A tryptophan on an exposed helix stands out in this site, among methionines, leucines and other aromatic side chains. The target is specificity subunit S of a type I restriction-modification system, or possibly one domain of it.

Target sequence: MKPDNITKYGLLDVCDLIPGKRGKVSEGAYYIYGAGKNTKGTTDKFNCESDTIRLTRKGTVGAVYFHRDPFWMDDDSFRIEPKEMIDKRYLFHWLLMKREEIERCADGDNQPGLSIARLSKIKIDVPDMEYQLKVVKLLDEMSAGLEFFIGNITQIKMLEGKVLSYYNEKIGTALEGETDG

The binder is a 69-residue miniprotein with two helices joined by a long loop.

Starting sequence: SKEKLKAIRAGLAKSLKLAEEGEKMGLNPMFMIPGSESRPLSDDELKKFYQELKDIFREAIAIVDKASQ

Modelled complex:
């Protein structure tokens, strides 16, 4: 099956990057995320809805995470809001695979941050929506099987120690960026 | 446990079948080669993509089968 109606866009033509806001740590139901993978604590409010793509803009510059639950995002990250021509999960998978190119858009010596000017030069080929959803279905459903296998790898690792390293190298890139928060 | 291994195997088998179906359709993932430009995979790249994908799931299934004996 060949993709139809492929259009080449600039990356920033297919999504908006919206910075977060500094929030206050407090007891509450929502995790706070900044520039890292791990939560900084909790709070009683959220500013990002479920199923939000987070792109770190400072610290660990250029990392991409997909958040399944609402959360508070501080100003060390962007949330990515896709426009109408691109599916959110399709864009997430694309960003994950182009991670090195995005990381090279960091600018500055002492405390590097993502450069919007450099990001604006990245191109993305976007097929029609029907094709995007077929690709997403393939990637998401295969990833679910791999995630369950990986999540139980400790038991399997006891039986096949060397294989774990091989699979983590081959599979880890595709599963990177998924998070519970 | 034997129940957990059976569930893991079922998930891997489903993923392998999906990879085989995608291969038969020639579904092009467009960007699954790290470091490449965003573009459709060539015929040779697509063949390699599906072969590597199937090999990962087949090897994982074999590991689960061995652990189940």
């Amino acid at each position: 099956m060949k993709p139809d109606n492929i259009t080449k866009y600039g990356l920033l033509d297919v999504c908006d990057l919206i910075p977060g806001k500094r929030g206050k740590v407090s007891e509450g139901a929502y995790y706070i995320y900044g520039a890292g993978k791990n939560t900084k604590g909790t709070t009683d409010k959220f500013n990002c809805e479920s199923d939000t793509i987070r792109l770190t803009r400072k610290g660990t510059v250029g990392a991409v995470y997909f958040h399944r639950d609402p959360f508070w995002m501080d100003d060390d990250s962007f949330r990515i809001e896709p426009k109408e021509m691109i599916d959110k999960r399709y864009l997430f998978h694309w960003l994950l695979m182009k991670r090195e190119e995005i990381e090279r858009c960091a600018d500055g010596d002492n405390q590097p941050g993502l450069s919007i000017a450099r990001l604006s030069k990245i191109k993305i080929d976007v097929p029609d929506m029907e094709y995007q959803l077929k690709v997403v279905k393939l990637l998401d459903e295969m990833s679910a099987g791999l995630e369950f296998f990986i999540g139980n790898i400790t038991q399997i690792k006891m039986l096949e120690g060397k294989v774990l390293s091989y699979y983590n190298e081959k599979i880890g890139t595709a599963l990177e960026g998924e998070t519970d928060g | 446990s034997k129940e957990k291994l059976k569930a893991i195997r079922a998930g891997l088998a489903k993923s392998l079948k999906l990879a085989e179906e995608g291969e038969k359709m020639g579904l092009n993932p467009m960007f699954m080669i790290p470091g490449s430009e965003s573009r459709p995979l060539s015929d040779d790249e697509l063949k390699k993509f599906y072969q590597e994908l199937k090999d990962i799931f087949r090897e994982a299934i074999a590991i689960v089968d061995k652990a189940s004996q």

Every structure and outcome here reflects how a structure prediction model sees the interface, and none comes from the lab. Each variant is made from the working design, the best binder so far, and compared with it. Replacements are always in the binder.

Q: What happens with I56A, in the second helix?

A: The variant is predicted to bind worse. I56 rests against target Y167, and with alanine there the binder cannot be placed reliably. A lone methyl group is probably too short to reach that part of the target.

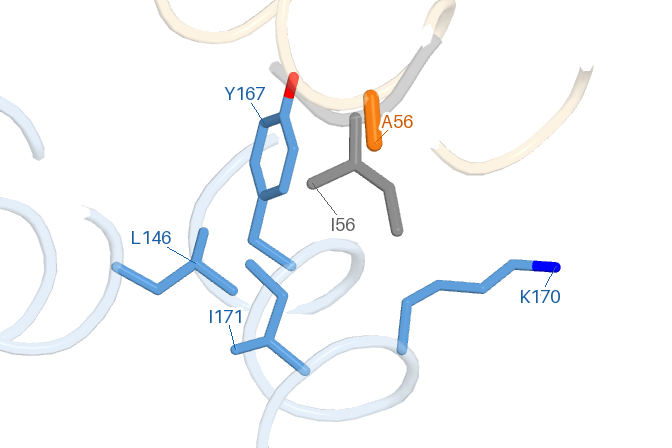
I56A laid onto the earlier design's pose, with the old side chain gray, the new one orange, and target L146, Y167, K170 and I171 blue. Throughout, dashed lines are the polar contacts of just the one model drawn; the text counts only contacts that most of the models share.

Q: How does L27S/I63A fare?

A: Binding is predicted to weaken. In the loop, L27 nestles among target Y131, K134, V135 and L138, while I63 in the second helix meets target I156. Both replacements remove nonpolar surface, and either could explain why the variant's position becomes uncertain.

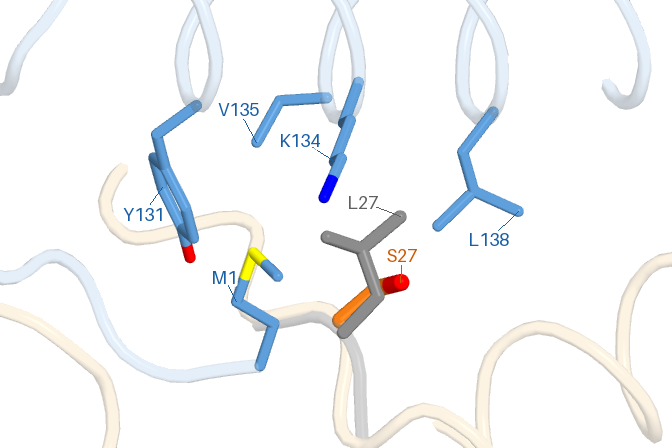
L27S beside target Y131, K134, V135 and L138.

Q: What about L27Y/F31A, both in the loop?

A: This pair is predicted to be harmful, and no dependable complex emerges. Alanine removes the ring that F31 sets against target Y90, H93, W94 and M97. Tyrosine may also be too bulky for the leucine's place, but the effects cannot be separated.

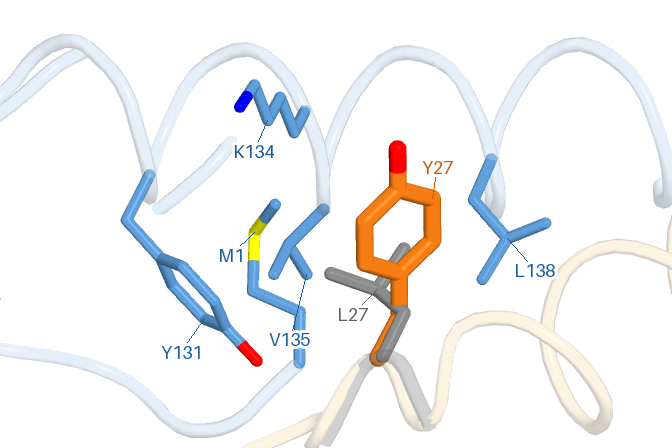
L27Y with target Y131, K134, V135 and L138.

Q: Suppose the loop carries L27E/M30H instead?

A: It is predicted to bind worse, with no clear placement. Glutamate brings charge to the largely nonpolar surroundings of L27, and histidine replaces a flexible methionine lying against target P3, I6, D125 and P127. Both spots may prefer greasier side chains.

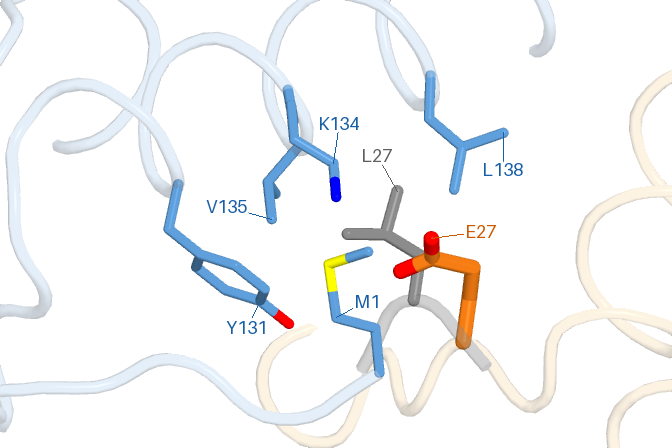
L27E near target Y131, K134, V135 and L138.

Q: What does F31L/S38V do?

A: The prediction is for poorer binding, and the new contacts are uncertain. Leucine lacks the aromatic ring of F31, and valine lacks the hydroxyl with which loop residue S38 can hydrogen-bond to target W94. Either loss could matter.

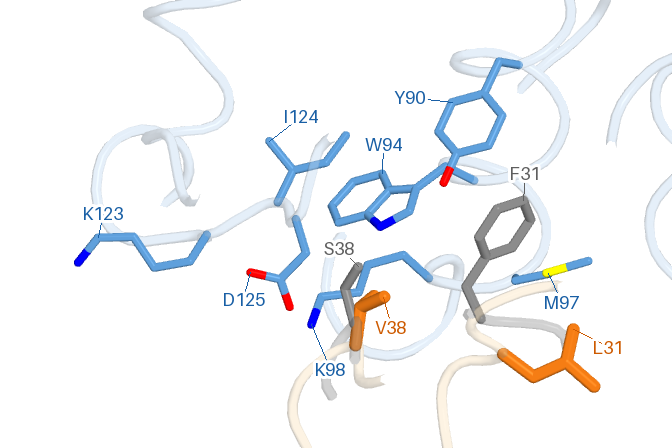
F31L/S38V with target Y90, W94, M97, K98 and D125.

Q: How does M25E/I56K compare?

A: It is predicted to bind better and becomes the working design. At the end of the first helix, E25 keeps the methionine's backbone hydrogen bond to target M1. K56 lies against target K170, whereas isoleucine met Y167, and binder M32 loses touch with target L139. Unlike alanine, lysine offers a long carbon chain at position 56, but the contacts do not explain the gain or show which replacement earns it.

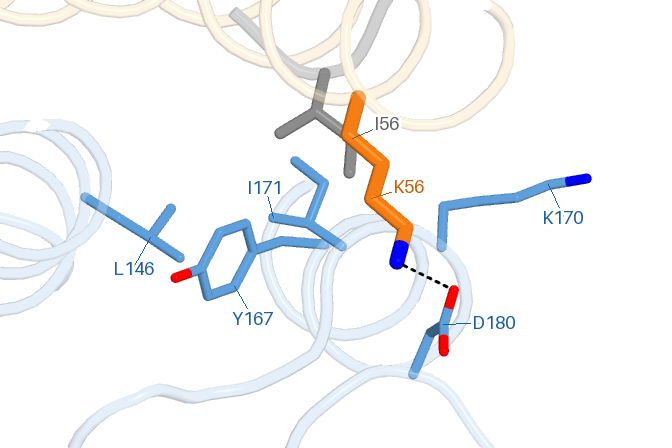
I56K among target L146, Y167, K170, I171 and D180.

Q: What follows from M32L/I63L?

A: Together they are predicted to be harmful. Loop position 32 stays against target M97. I63, which in the working design rests on target F149, gives way to a leucine that only grazes target I156. That lost packing is a plausible cause, though M32L may contribute.

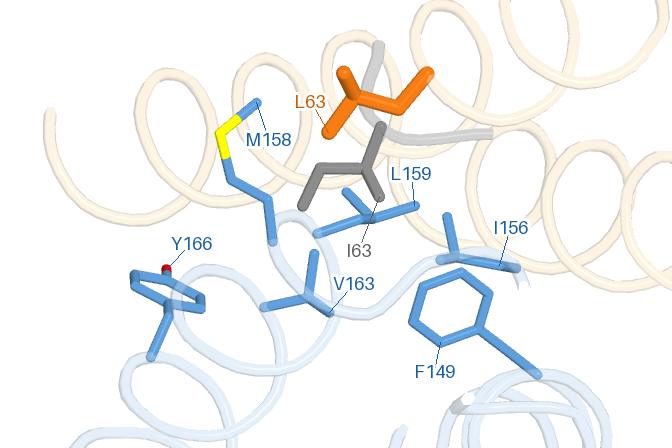
I63L with target F149, I156, V163 and Y166.

Q: What if the first helix carries S15F?

A: The variant is predicted to bind far worse, and the model finds no convincing arrangement for it. S15 sits against target M142, probably where the helices approach too closely to admit a phenyl ring.

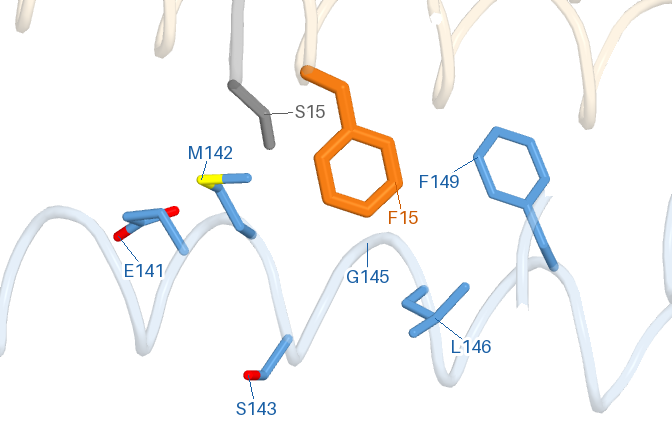
S15F facing target E141, M142, G145 and L146.

Q: Where does L5Y/S38H land?

A: It is predicted to bind worse, despite new contacts. In the first helix, L5 only brushes target I156, while Y5 leans on I153. H38 hydrogen-bonds to target K98 and the backbone of K123 and touches D125, and binder M32 regains target L139. However, the bond from S38 to target W94 disappears, as does the one from the backbone of E37 to target K98. The original bonds may be worth more than their substitutes.

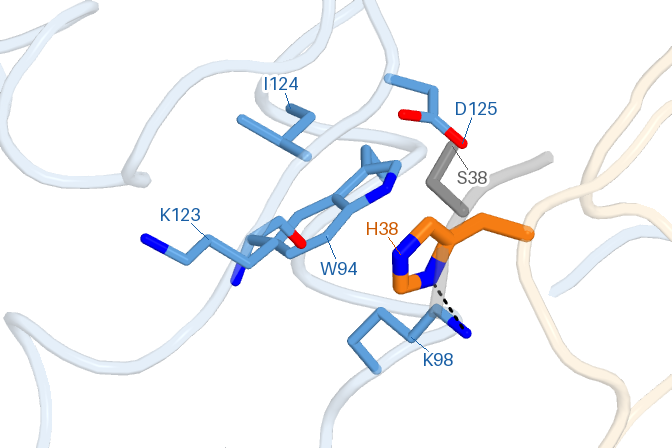
S38H near target W94, K98, K123 and D125.

Q: What is the effect of F31L/S38P?

A: Predicted binding is far worse, with no trustworthy placement. The ring and the hydroxyl that meet target W94 both go, as in F31L/S38V. Proline also restricts the backbone, which might distort the loop.

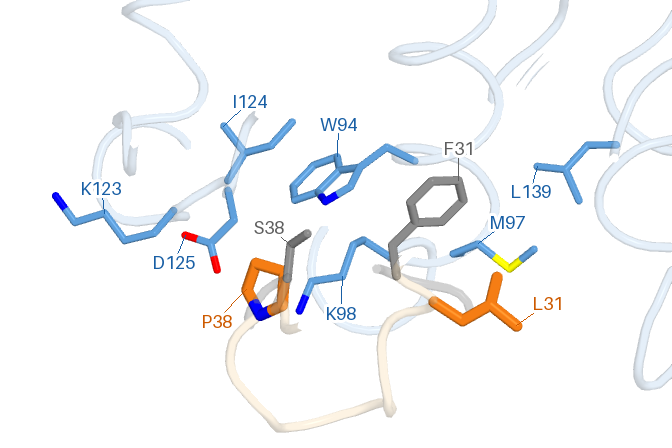
F31L/S38P beside target W94, M97, K98, D125 and L139.

Q: And M32F by itself?

A: This replacement is predicted to be harmful. Phenylalanine touches target M97 just as methionine does, so the contacts leave the result unexplained. A flexible, unbranched chain may simply fit better.

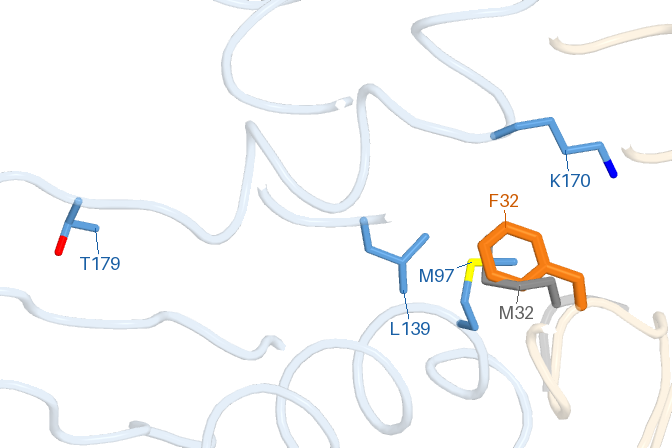
M32F with target M97, L139, K170 and T179.

Q: How does K4H, early in the first helix, turn out?

A: It is predicted to bind worse. Histidine keeps the lysine's contact with target N152 and adds a hydrogen bond to it. Binder L5, S15 and F57 gain contacts with target L159, E141 and L146 respectively, while binder P40 loses target I6. These shifts offer no clear cause, and they show that added contacts need not improve a prediction.

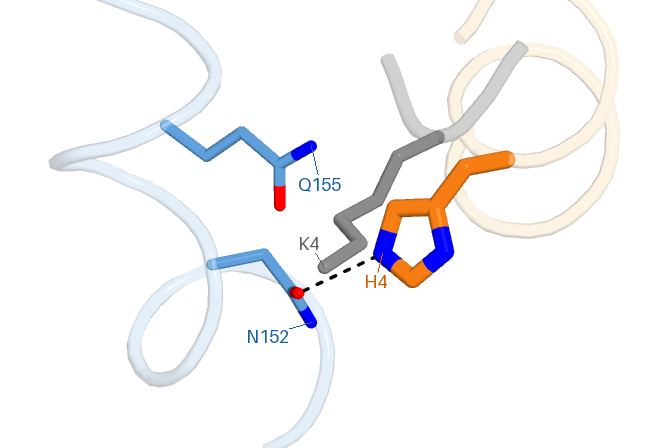
K4H next to target N152 and Q155.

Q: What comes of M32H/A67W?

A: Weaker binding is predicted, and the binder's position is unresolved. Histidine puts a polar ring where M32 meets target M97. Tryptophan adds bulk near the end of the second helix, where A67 has no consistent partner. Either could be responsible.

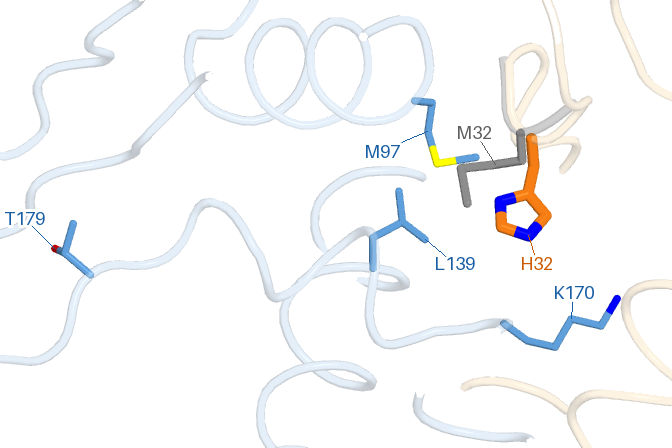
M32H near target M97, L139, K170 and T179.

Q: What does S38F do alone?

A: It is predicted to be harmful and yields no reliable complex. Phenylalanine cannot make the serine's side-chain hydrogen bond to target W94 and needs much more room. A preference for a small polar residue here would also fit the valine, histidine and proline variants.

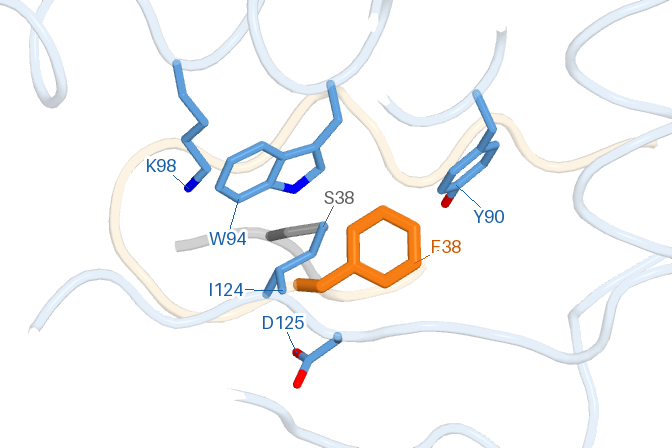
S38F among target Y90, W94, K98, I124 and D125.

Q: How about L18V/E52S, one in each helix?

A: The pair is predicted to be helpful and is carried forward. L18 touches target E141, whereas V18 meets L138, E141 and M142, and binder Y50 now reaches target L138 too. Position 52 has no lasting target contact before or after. The compact valine may let the helices settle closer, although a contribution from E52S cannot be excluded.

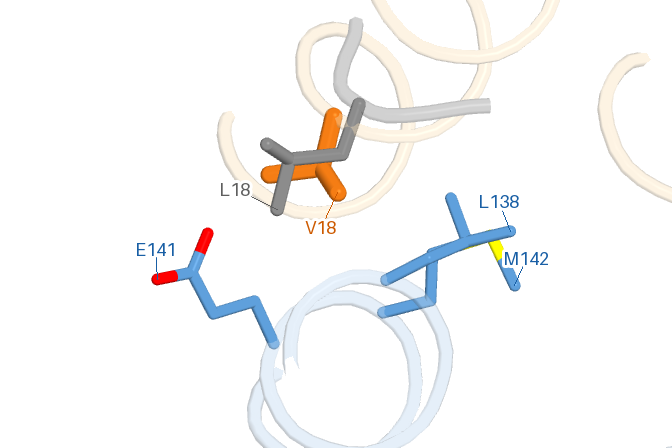
L18V against target L138, E141 and M142.

Q: What does F31L/S38P do in this working design?

A: Once again it is predicted to bind far worse, without a settled placement. F31 here contacts target Y90, H93, W94, M97, V135 and L139, and S38 still bonds to target W94. The helix replacements apparently cannot make up for disturbing this part of the loop.

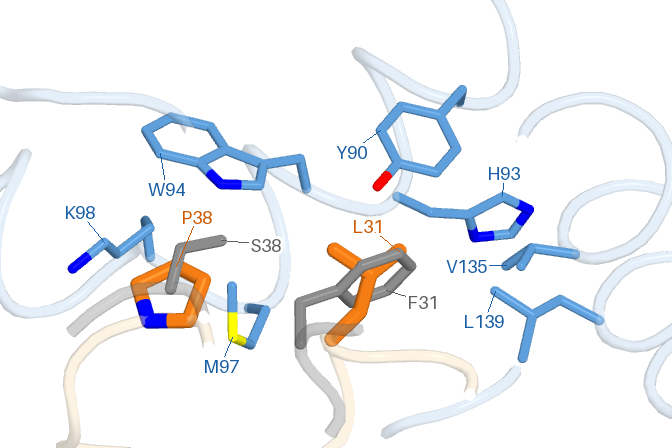
F31L/S38P with target Y90, H93, W94, M97, V135 and L139.

Q: What happens with A19W/A60M?

A: This variant is predicted to bind far worse. In the first helix, W19 adds target L138 to the alanine's contact with M142. In the second, M60 reaches target L146 and I171 as well as F149. Yet binder I8, S38 and F57 lose their packing against target F149, W94 and M142 respectively, which suggests that the added bulk props the interface apart.

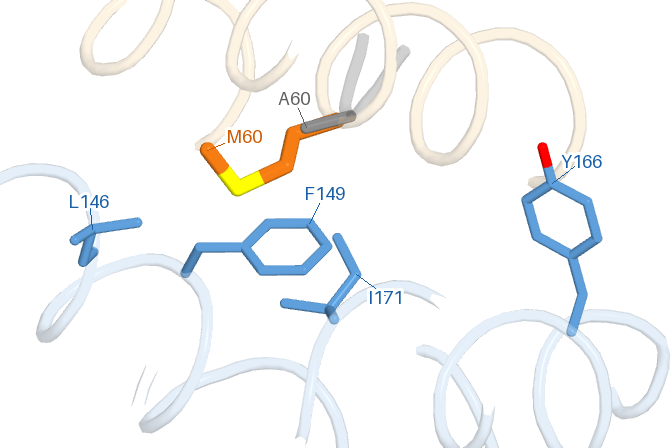
A60M beside target L146, F149, Y166 and I171.

Q: How does L53W, in the second helix, fare?

A: It is predicted to bind better and is kept. L53 touches target M142, while tryptophan spreads across M142, S143 and L146. Binder L12 and K56 also gain target L146, and binder F49 gains target M142, although a salt bridge from binder D43 to target K2 is lost. The broader nonpolar packing seems to outweigh that loss.

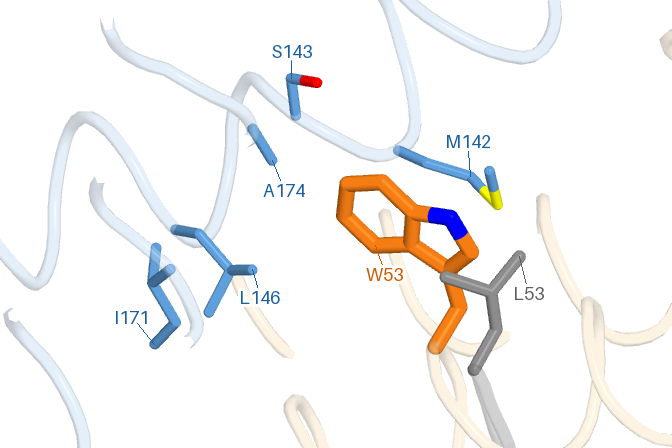
L53W with target M142, S143, L146, I171 and A174.

The best design overall carries L18V/M25E/E52S/L53W/I56K. It is predicted to bind far better than the start, and its interface is modelled with confidence.

Final sequence: SKEKLKAIRAGLAKSLKVAEEGEKEGLNPMFMIPGSESRPLSDDELKKFYQSWKDKFREAIAIVDKASQ

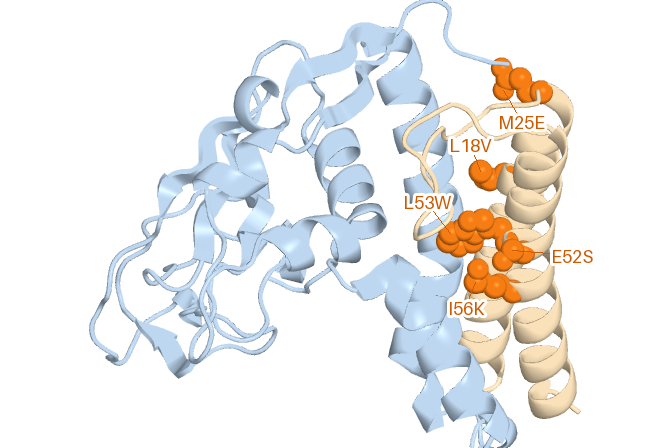
The final complex, with the target pale blue, the binder pale orange, and the side chains that differ from the start as orange spheres.

What, then, does this target want? The predictions favor nonpolar cover for its helical stretch of L138, M142, L146, F148 and F149, supplied by binder I8, L12, V18, W53, F57, I63 and V64. Tryptophan at 53 is the only gain shown by a single replacement, since V18 arrives with S52 and K56 with E25. Position 56 appears to need more reach than alanine gives. Small residues are favored at 15 and, judging from a paired replacement, at 19 and 60.

In the binder's loop, the predictions favor serine at 38 to hydrogen-bond with target W94, and methionine at 32 against target M97. They also favor keeping the aromatic F31 and the nonpolar L27 and M30, though none of these is ever replaced alone. The changes to avoid are those that strip nonpolar surface from the loop, give up the serine at 38, or force bulk into places where small side chains already touch the target.